# Nanobody variants against a Eubacteriales nucleotidyltransferase domain-containing protein

Target sequence: MMFGINKKILDEIVYILSTDENIVNAYIFGSRARGDFKDYSDIDIALFVEDGNRSSTIAVDINEINCIYKFDIVMIKESTTKELLDNIRRDGVKIYQRS

Starting nanobody, numbered sequentially along the chain: QVQLVESGGGSVQAGGSLRLSCAASGNIDDIYTMGWFRQAPGKEREGVAALITGFDATYYADSVKGRFTVSLDNAKNTVYLQMNSLKPEDTALYYCAASDDFLGSSPNKEEKYAYWGQGTQVTVSA

Co-folded model of the target and the binder:
């Protein structure tokens, strides 16, 4: 069970990401990626996109998955702090890459 | 400061391949974006490919998608541009560039890159 996430739920997340051509790749970060999470820990997902100005339903679609997990979806933009980027760079685990 | 040194340019017939290298040195820990630009005779310099360091996020100009691949070797601090299926219109002086800013989805804006190499010539003959 990767990241403490049910495999079926992880597969649903990846499928949703694959439906949007604007998503370049995605990383799980934070405690779920480090392995020091608790059962109630949020699932933090960073999205790298090709066009930062394009609207997206990805966060809504992921949050509508029927599960007990709470998701925190972050779209990486030019305004994203270097501290956050460095945290993802250090600890993040890639879960999706556009083909 | 950051120094960038390109190599690997040369002459090749159409359909051939070349791999460009860009060795980076200096204060490279703060580099978030590395990119390749090119300038053909009589044309404006244009972005070719870019990579957000540490994230495998790569971006390509439409004219090179599927033919060119940008990659980074962290151990050698070297960015590569693998150029396959080369065409005469790929003939240009190719530059490596680096930015200490995260450029997001706009990595083709050359004014955002603070560090530049001297360029390496690629010539593709018909």
């Amino acid at each position: 069970m990767m990241f403490g996430i049910n495999k079926k739920i992880l597969d649903e997340i990846v499928y949703i990401l694959s439906t949007d051509e604007n998503i370049v790749n995605a990383y799980i970060f934070g405690s779920r990626a480090r392995g020091d999470f608790k059962d109630y820990s949020d699932i933090d997902i960073a999205l790298f996109v090709e066009d930062g100005n394009r609207s997206s339903t990805i966060a809504v679609d992921i949050n509508e998955i029927n599960c007990i997990y709470k998701f925190d979806i972050v779209m990486i933009k030019e305004s994203t702090t270097k501290e956050l980027l460095d945290n993802i760079r250090r600890d993040g685990v890639k879960i999706y890459q556009r083909s | 400061q950051v120094q960038l040194v390109e190599s690997g340019g040369g002459s090749v017939q159409a359909g051939g391949s070349l791999r460009l290298s860009c060795a980076a040195s200096g204060n490279i820990d703060d580099i978030y974006t590395m990119g390749w630009f090119r300038q053909a005779p009589g044309k404006e310099r244009e972005g070719v490919a870019a990579l957000i360091t540490g994230f495998d996020a790569t971006y390509y100009a439409d004219s090179v998608k599927g033919r060119f691949t940008v990659s980074l070797d962290n151990a050698k601090n070297t960015v590569y541009l693998q150029m396959n299926s080369l065409k005469p219109e790929d003939t240009a002086l190719y530059y490596c560039a680096a930015s200490d800013d995260f450029l997001g989805s706009s990595p083709n804006k050359e004014e955002k890159y603070a560090y530049w190499g001297q360029g390496t010539q690629v010539t593709v003959s018909a």

All structures and changes in binding described here are computed predictions, not measurements.

## Gly104Pro

With Gly104Pro in CDR3, the variant ranks better and becomes the baseline. Glycine only grazes the target's Glu78, whereas proline packs against both Lys77 and Glu78 and may also stiffen the loop. Binder Lys109 gains a salt bridge to Glu78, although other contacts go, including binder Asp101's salt bridge to target Lys82.

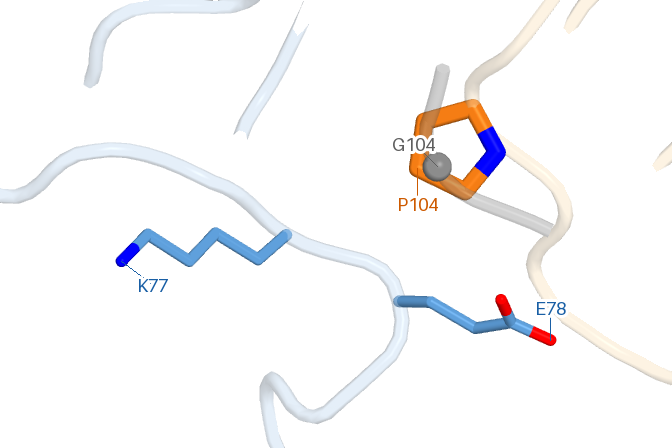
Gly104Pro beside target Lys77 and Glu78, with the old side chain gray, the new one orange and target residues blue. Only one of the repeated predictions is pictured each time, with dashes for its possible hydrogen bonds; the text follows the consensus of the predictions, so the two can differ.

## Tyr59Ser/Phe102Asn

Tyr59Ser/Phe102Asn ranks worse. In CDR2, serine loses tyrosine's packing on target Glu50. In CDR3, phenylalanine lies against the target's Phe48, Ile76, Lys77 and Leu85, while asparagine merely brushes Glu78. Binder Pro104 also loses its packing. Replacing aromatic rings with small polar groups probably leaves too little surface buried, but either substitution could be responsible.

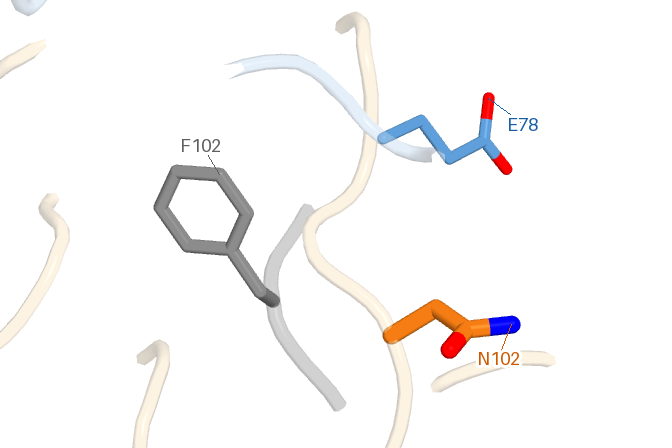
Phe102Asn near target Glu78, with the old binder laid onto the new pose.

## Asp56Gly/Pro104Phe

The variant carrying Asp56Gly/Pro104Phe ranks worse, and its placement on the target is uncertain. Glycine cannot make the salt bridge between CDR2's Asp56 and target Lys94, and phenylalanine brings a bulky ring to where proline meets target Lys77 and Glu78. Either might unsettle the interface.

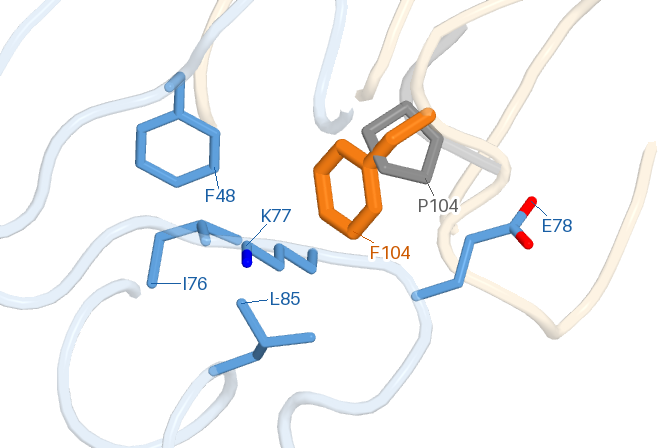
Pro104Phe with target Phe48, Ile76, Lys77, Glu78 and Leu85.

## Phe55Leu/Tyr59Val

Combining Phe55Leu/Tyr59Val in CDR2 gives a worse ranking and no reliable pose. In the baseline, Phe55 packs among the target's Tyr27, Phe48, Ile88 and Arg89, and Tyr59 rests on target Glu50. The replacements are hydrophobic but smaller, which suggests that at least one site needs a ring's reach or shape.

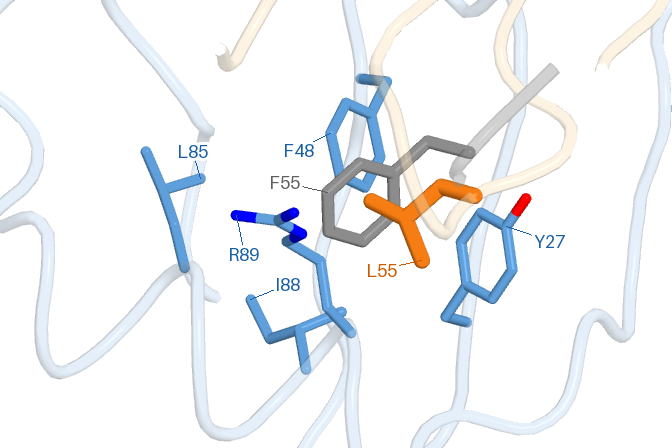
Phe55Leu among target Tyr27, Phe48, Leu85, Ile88 and Arg89.

## Gly54Arg/Tyr59Leu

Gly54Arg/Tyr59Leu ranks worse, with no dependable binding geometry. CDR2's Gly54 lightly touches target Tyr27 and Arg89, so arginine could bring both crowding and charge repulsion. Leucine simultaneously removes the ring that packs on target Glu50, and the two effects cannot be separated.

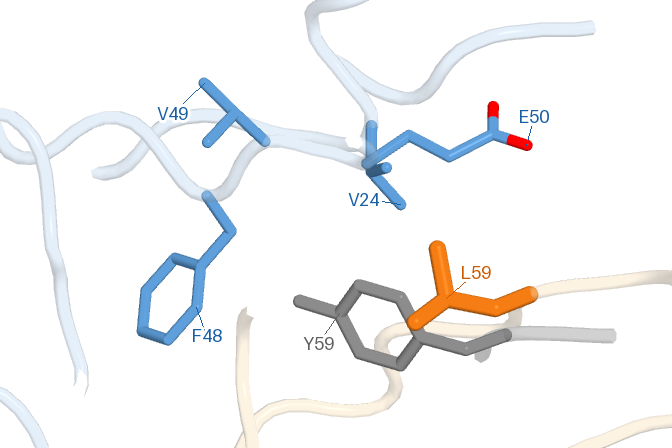
Tyr59Leu near target Val24, Phe48, Val49 and Glu50.

## Phe55Tyr

On its own, Phe55Tyr ranks far worse, and the nanobody can no longer be placed with confidence. The substitution adds only a hydroxyl to the ring seated among target Tyr27, Phe48, Ile88 and Arg89. A likely reading is that this snug, largely nonpolar site offers the hydroxyl neither room nor a hydrogen-bond partner.

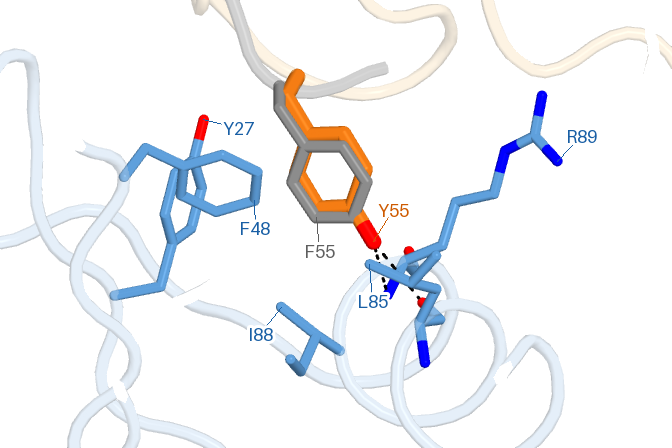
Phe55Tyr with target Tyr27, Phe48, Leu85, Ile88 and Arg89.

## Thr53Arg/Tyr59Pro

A worse ranking follows Thr53Arg/Tyr59Pro, whose pose is unresolved. CDR2's Thr53 hydrogen-bonds to target Arg89 through both backbone and side chain, and arginine would put a like charge there. Proline gives up tyrosine's packing on target Glu50 and may distort the binder's backbone.

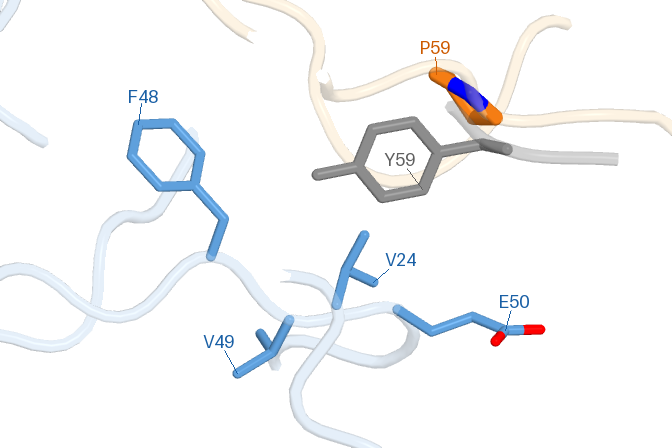
Tyr59Pro beside target Val24, Phe48, Val49 and Glu50.

## Thr53Ser/Phe55His

Thr53Ser/Phe55His ranks far worse and yields no trustworthy pose. Serine keeps a hydroxyl that could still reach target Arg89, while histidine puts a polar ring against the target's Tyr27, Phe48 and Ile88. The Phe55Tyr result makes histidine the likelier cause, though this variant does not isolate it.

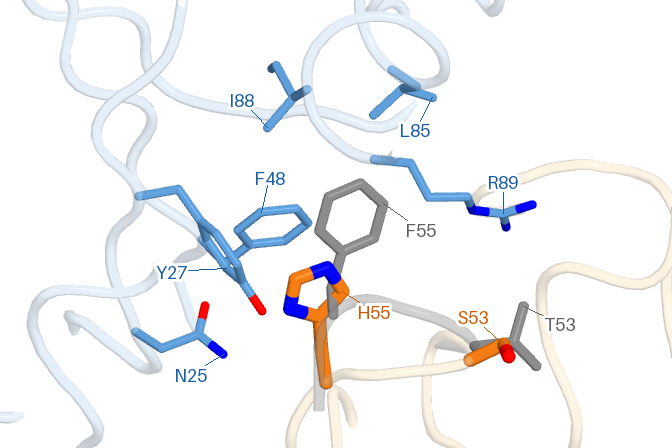
Phe55His and Thr53Ser, laid onto the earlier design's pose, with target Asn25, Tyr27, Phe48, Leu85, Ile88 and Arg89.

## Tyr32Glu

In CDR1, Tyr32Glu ranks better and becomes the baseline. Tyrosine packs along the target helix at Lys82, Leu85 and Arg89 and hydrogen-bonds to Asp86. Glutamate trades all this for a salt bridge to Arg89, and binder Asp100 loses its backbone hydrogen bond to Lys82. Complementing the helix's positive charges appears to matter more than covering them.

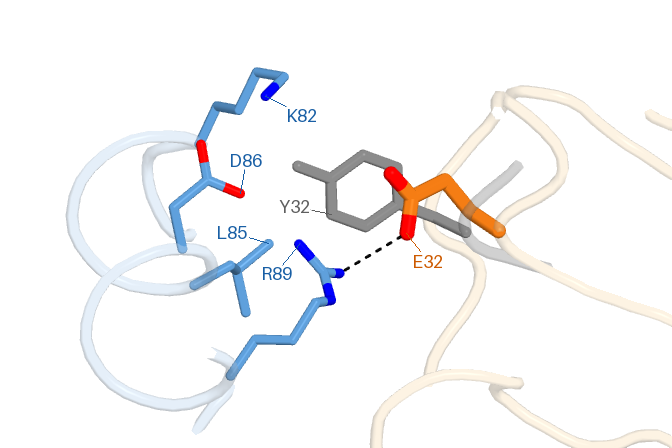
Tyr32Glu facing target Lys82, Leu85, Asp86 and Arg89.

## Pro104Leu

Pro104Leu ranks worse. Leucine keeps the packing on target Lys77 and Glu78, reaches Ile76 and adds a backbone hydrogen bond to Glu78, while binder Glu32 gains a salt bridge to target Lys82. These contacts do not explain the decline. Proline's value may lie in restraining CDR3, which would also fit its advantage over glycine.

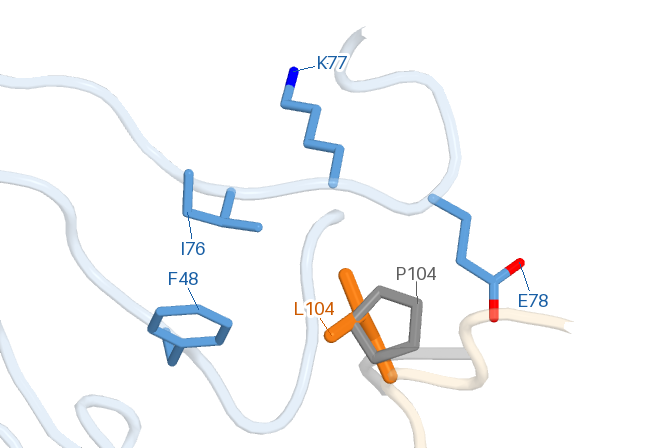
Pro104Leu near target Phe48, Ile76, Lys77 and Glu78.

## Phe102Pro

Phe102Pro ranks about the same, so the baseline stands. Phenylalanine's broad packing on target Phe48, Ile76, Lys77, Glu78 and Leu85 shrinks to a faint touch on Leu85. Neighboring residues may compensate: binder Pro104 shifts from Glu78 to Ile76, Ser105 hydrogen-bonds to the backbone of target Val49, and Ser106 packs on Glu78. The ring seems dispensable.

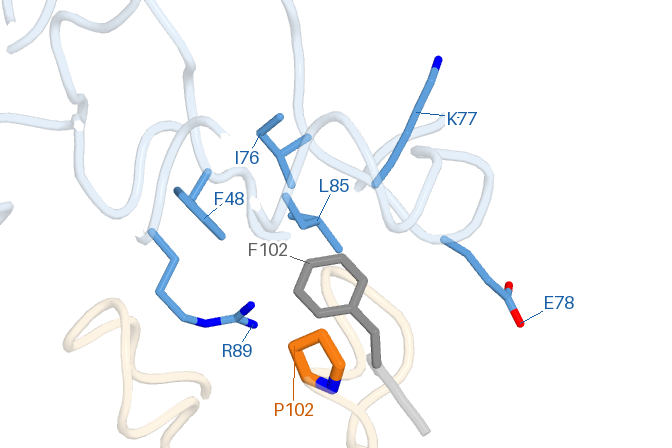
Phe102Pro with target Phe48, Ile76, Lys77, Glu78, Leu85 and Arg89.

## Thr58Ser/Phe102Leu

The pair Thr58Ser/Phe102Leu ranks better and is carried forward. In CDR2, serine loses threonine's backbone hydrogen bond to target Arg98 and just skims Val24. Leucine retains only the packing on target Leu85. Binder Ile52 now packs on target Phe48 and binder Glu32 pairs with Lys82, though Phe55 loses its backbone hydrogen bonds to the target. The smaller residues may let the loops settle differently, but neither can be credited alone.

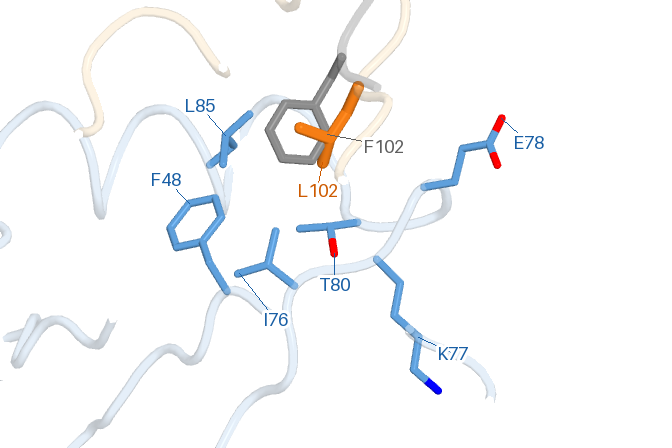
Phe102Leu among target Phe48, Ile76, Lys77, Glu78, Thr80 and Leu85.

## Ser58Thr/Ser105Gly

Ser58Thr/Ser105Gly ranks better and becomes the baseline, restoring the original threonine. That residue lightly touches target Arg98 as well as Val24, and CDR3's Gly105 grazes target Val49 along with the Glu50 that serine brushes. Such marginal contacts leave the gain unexplained, although they suggest that neither position anchors the interface.

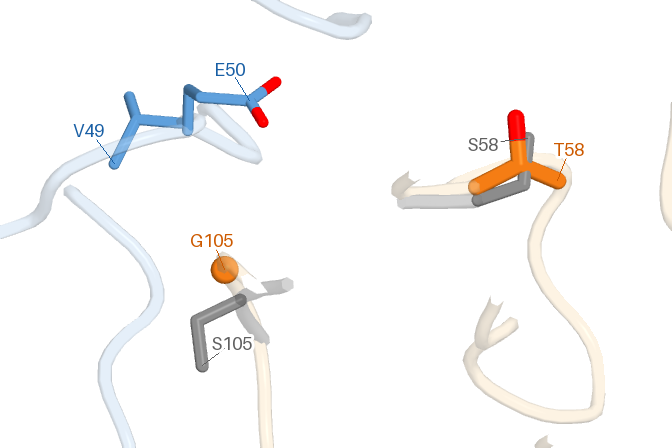
Ser58Thr and Ser105Gly, with target Val49 and Glu50 shown.

## Asp56Met/Pro104Arg

With Asp56Met/Pro104Arg, the variant ranks far worse and has no convincing pose. Asp56 forms a salt bridge with target Lys94 and backbone hydrogen bonds to Asn25, Tyr27 and Gln97. Methionine removes the charge, while arginine replaces proline with a flexible cation beside target Lys77 and Glu78. Since replacing Pro104 alone is already unfavorable, Asp56's share of the loss is unclear.

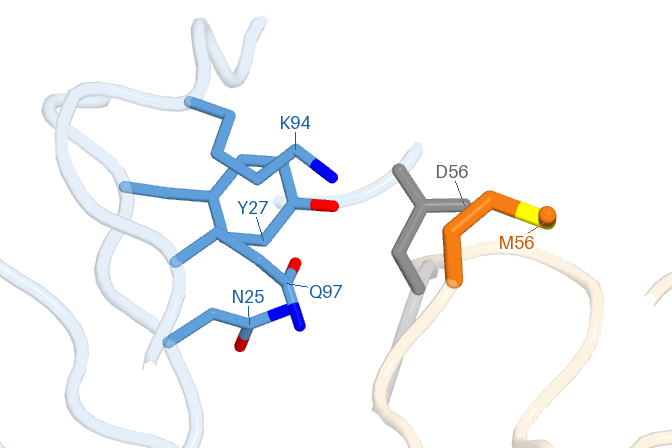
Asp56Met beside target Asn25, Tyr27, Lys94 and Gln97.

## Glu32Asp

Shortening the CDR1 acid through Glu32Asp ranks better, and the baseline takes it on. Aspartate keeps the salt bridges to target Lys82 and Arg89 and adds packing on Leu85, despite remaining close to the like-charged Asp86. Binder Asp100 regains its hydrogen bond to Lys82, and Leu102 packs on target Lys77. The shorter side chain plausibly fits more closely against the helix.

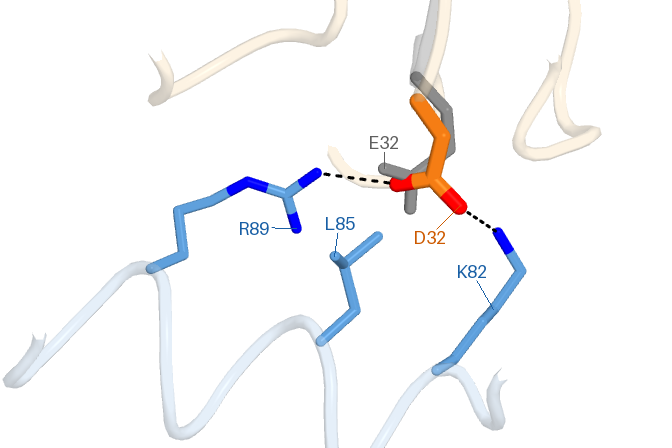
Glu32Asp against target Lys82, Leu85 and Arg89.

## Tyr59His

Tyr59His ranks far worse. Tyrosine packs on target Val24 and Glu50 and hydrogen-bonds to the backbone of Val49, whereas histidine keeps only the Glu50 contact. Binder Ile52 and Leu102 also lose their packing on target Phe48 and Lys77, respectively. Tyrosine's length and hydroxyl probably both matter, consistent with the worse ranking of every paired variant that replaces it.

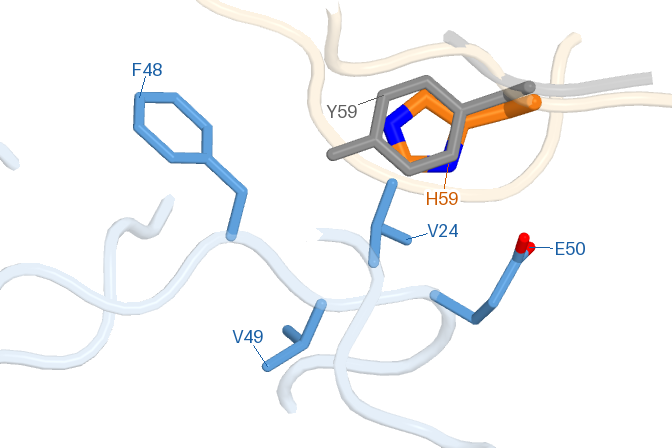
Tyr59His near target Val24, Phe48, Val49 and Glu50.

## Phe55Ile/Gly105Arg

The variant with Phe55Ile/Gly105Arg ranks far worse. Isoleucine still meets target Tyr27, Phe48 and Arg89 but no longer reaches Leu85 or Ile88. Arginine only skirts target Glu50, Asp51 and Asn53, forming no salt bridge, and binder Asp56 loses its hydrogen bond to target Gln97. An underfilled site at binder position 55 is a plausible cause, though arginine may contribute.

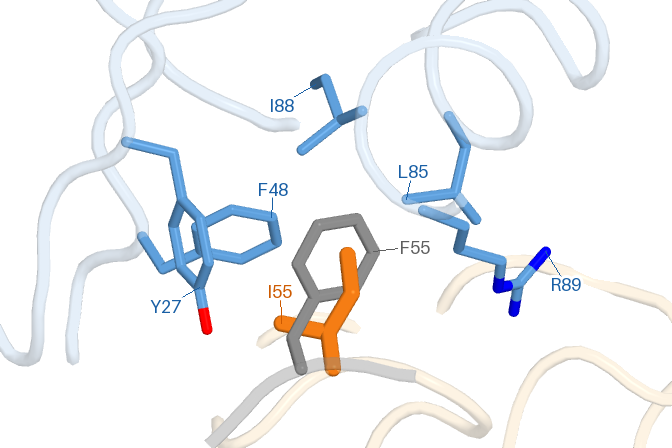
Phe55Ile among target Tyr27, Phe48, Leu85, Ile88 and Arg89.

## The best design

The best design carries Tyr32Asp/Phe102Leu/Gly104Pro/Ser105Gly. It ranks far better than the starting nanobody, and its interface is predicted with confidence.

Final sequence: QVQLVESGGGSVQAGGSLRLSCAASGNIDDIDTMGWFRQAPGKEREGVAALITGFDATYYADSVKGRFTVSLDNAKNTVYLQMNSLKPEDTALYYCAASDDLLPGSPNKEEKYAYWGQGTQVTVSA

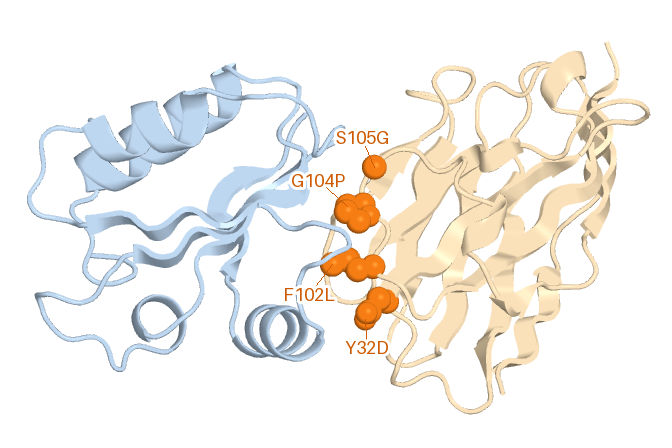
The whole final complex, with the target pale blue, the binder pale orange and side chains that differ from the start as orange spheres.

## What the target wants

The predictions favor an interface built around CDR2. Binder position 55 suits phenylalanine, set among target Tyr27, Phe48, Leu85, Ile88 and Arg89, and position 59 suits tyrosine, reaching target Val24, Val49 and Glu50. Binder Thr53 and Asp56 supply polar links to target Arg89 and Lys94 and look worth keeping, although they are tested only in paired substitutions.

At binder position 32, a short acid is favored between the target's Lys82 and Arg89. CDR3 does best with proline at 104, against target Lys77 and Glu78, and binder Lys109 and Lys112 complement Glu78. Position 102 is more tolerant, with leucine covering target Ile76 and Leu85 in the best design, while glycine suffices at 105.

The predictions argue against replacing the binder's Phe55 or Tyr59, even with similar rings, and against exchanging Pro104 for a larger side chain just to add contacts. Every variant that introduces arginine also ranks worse, though always alongside another substitution.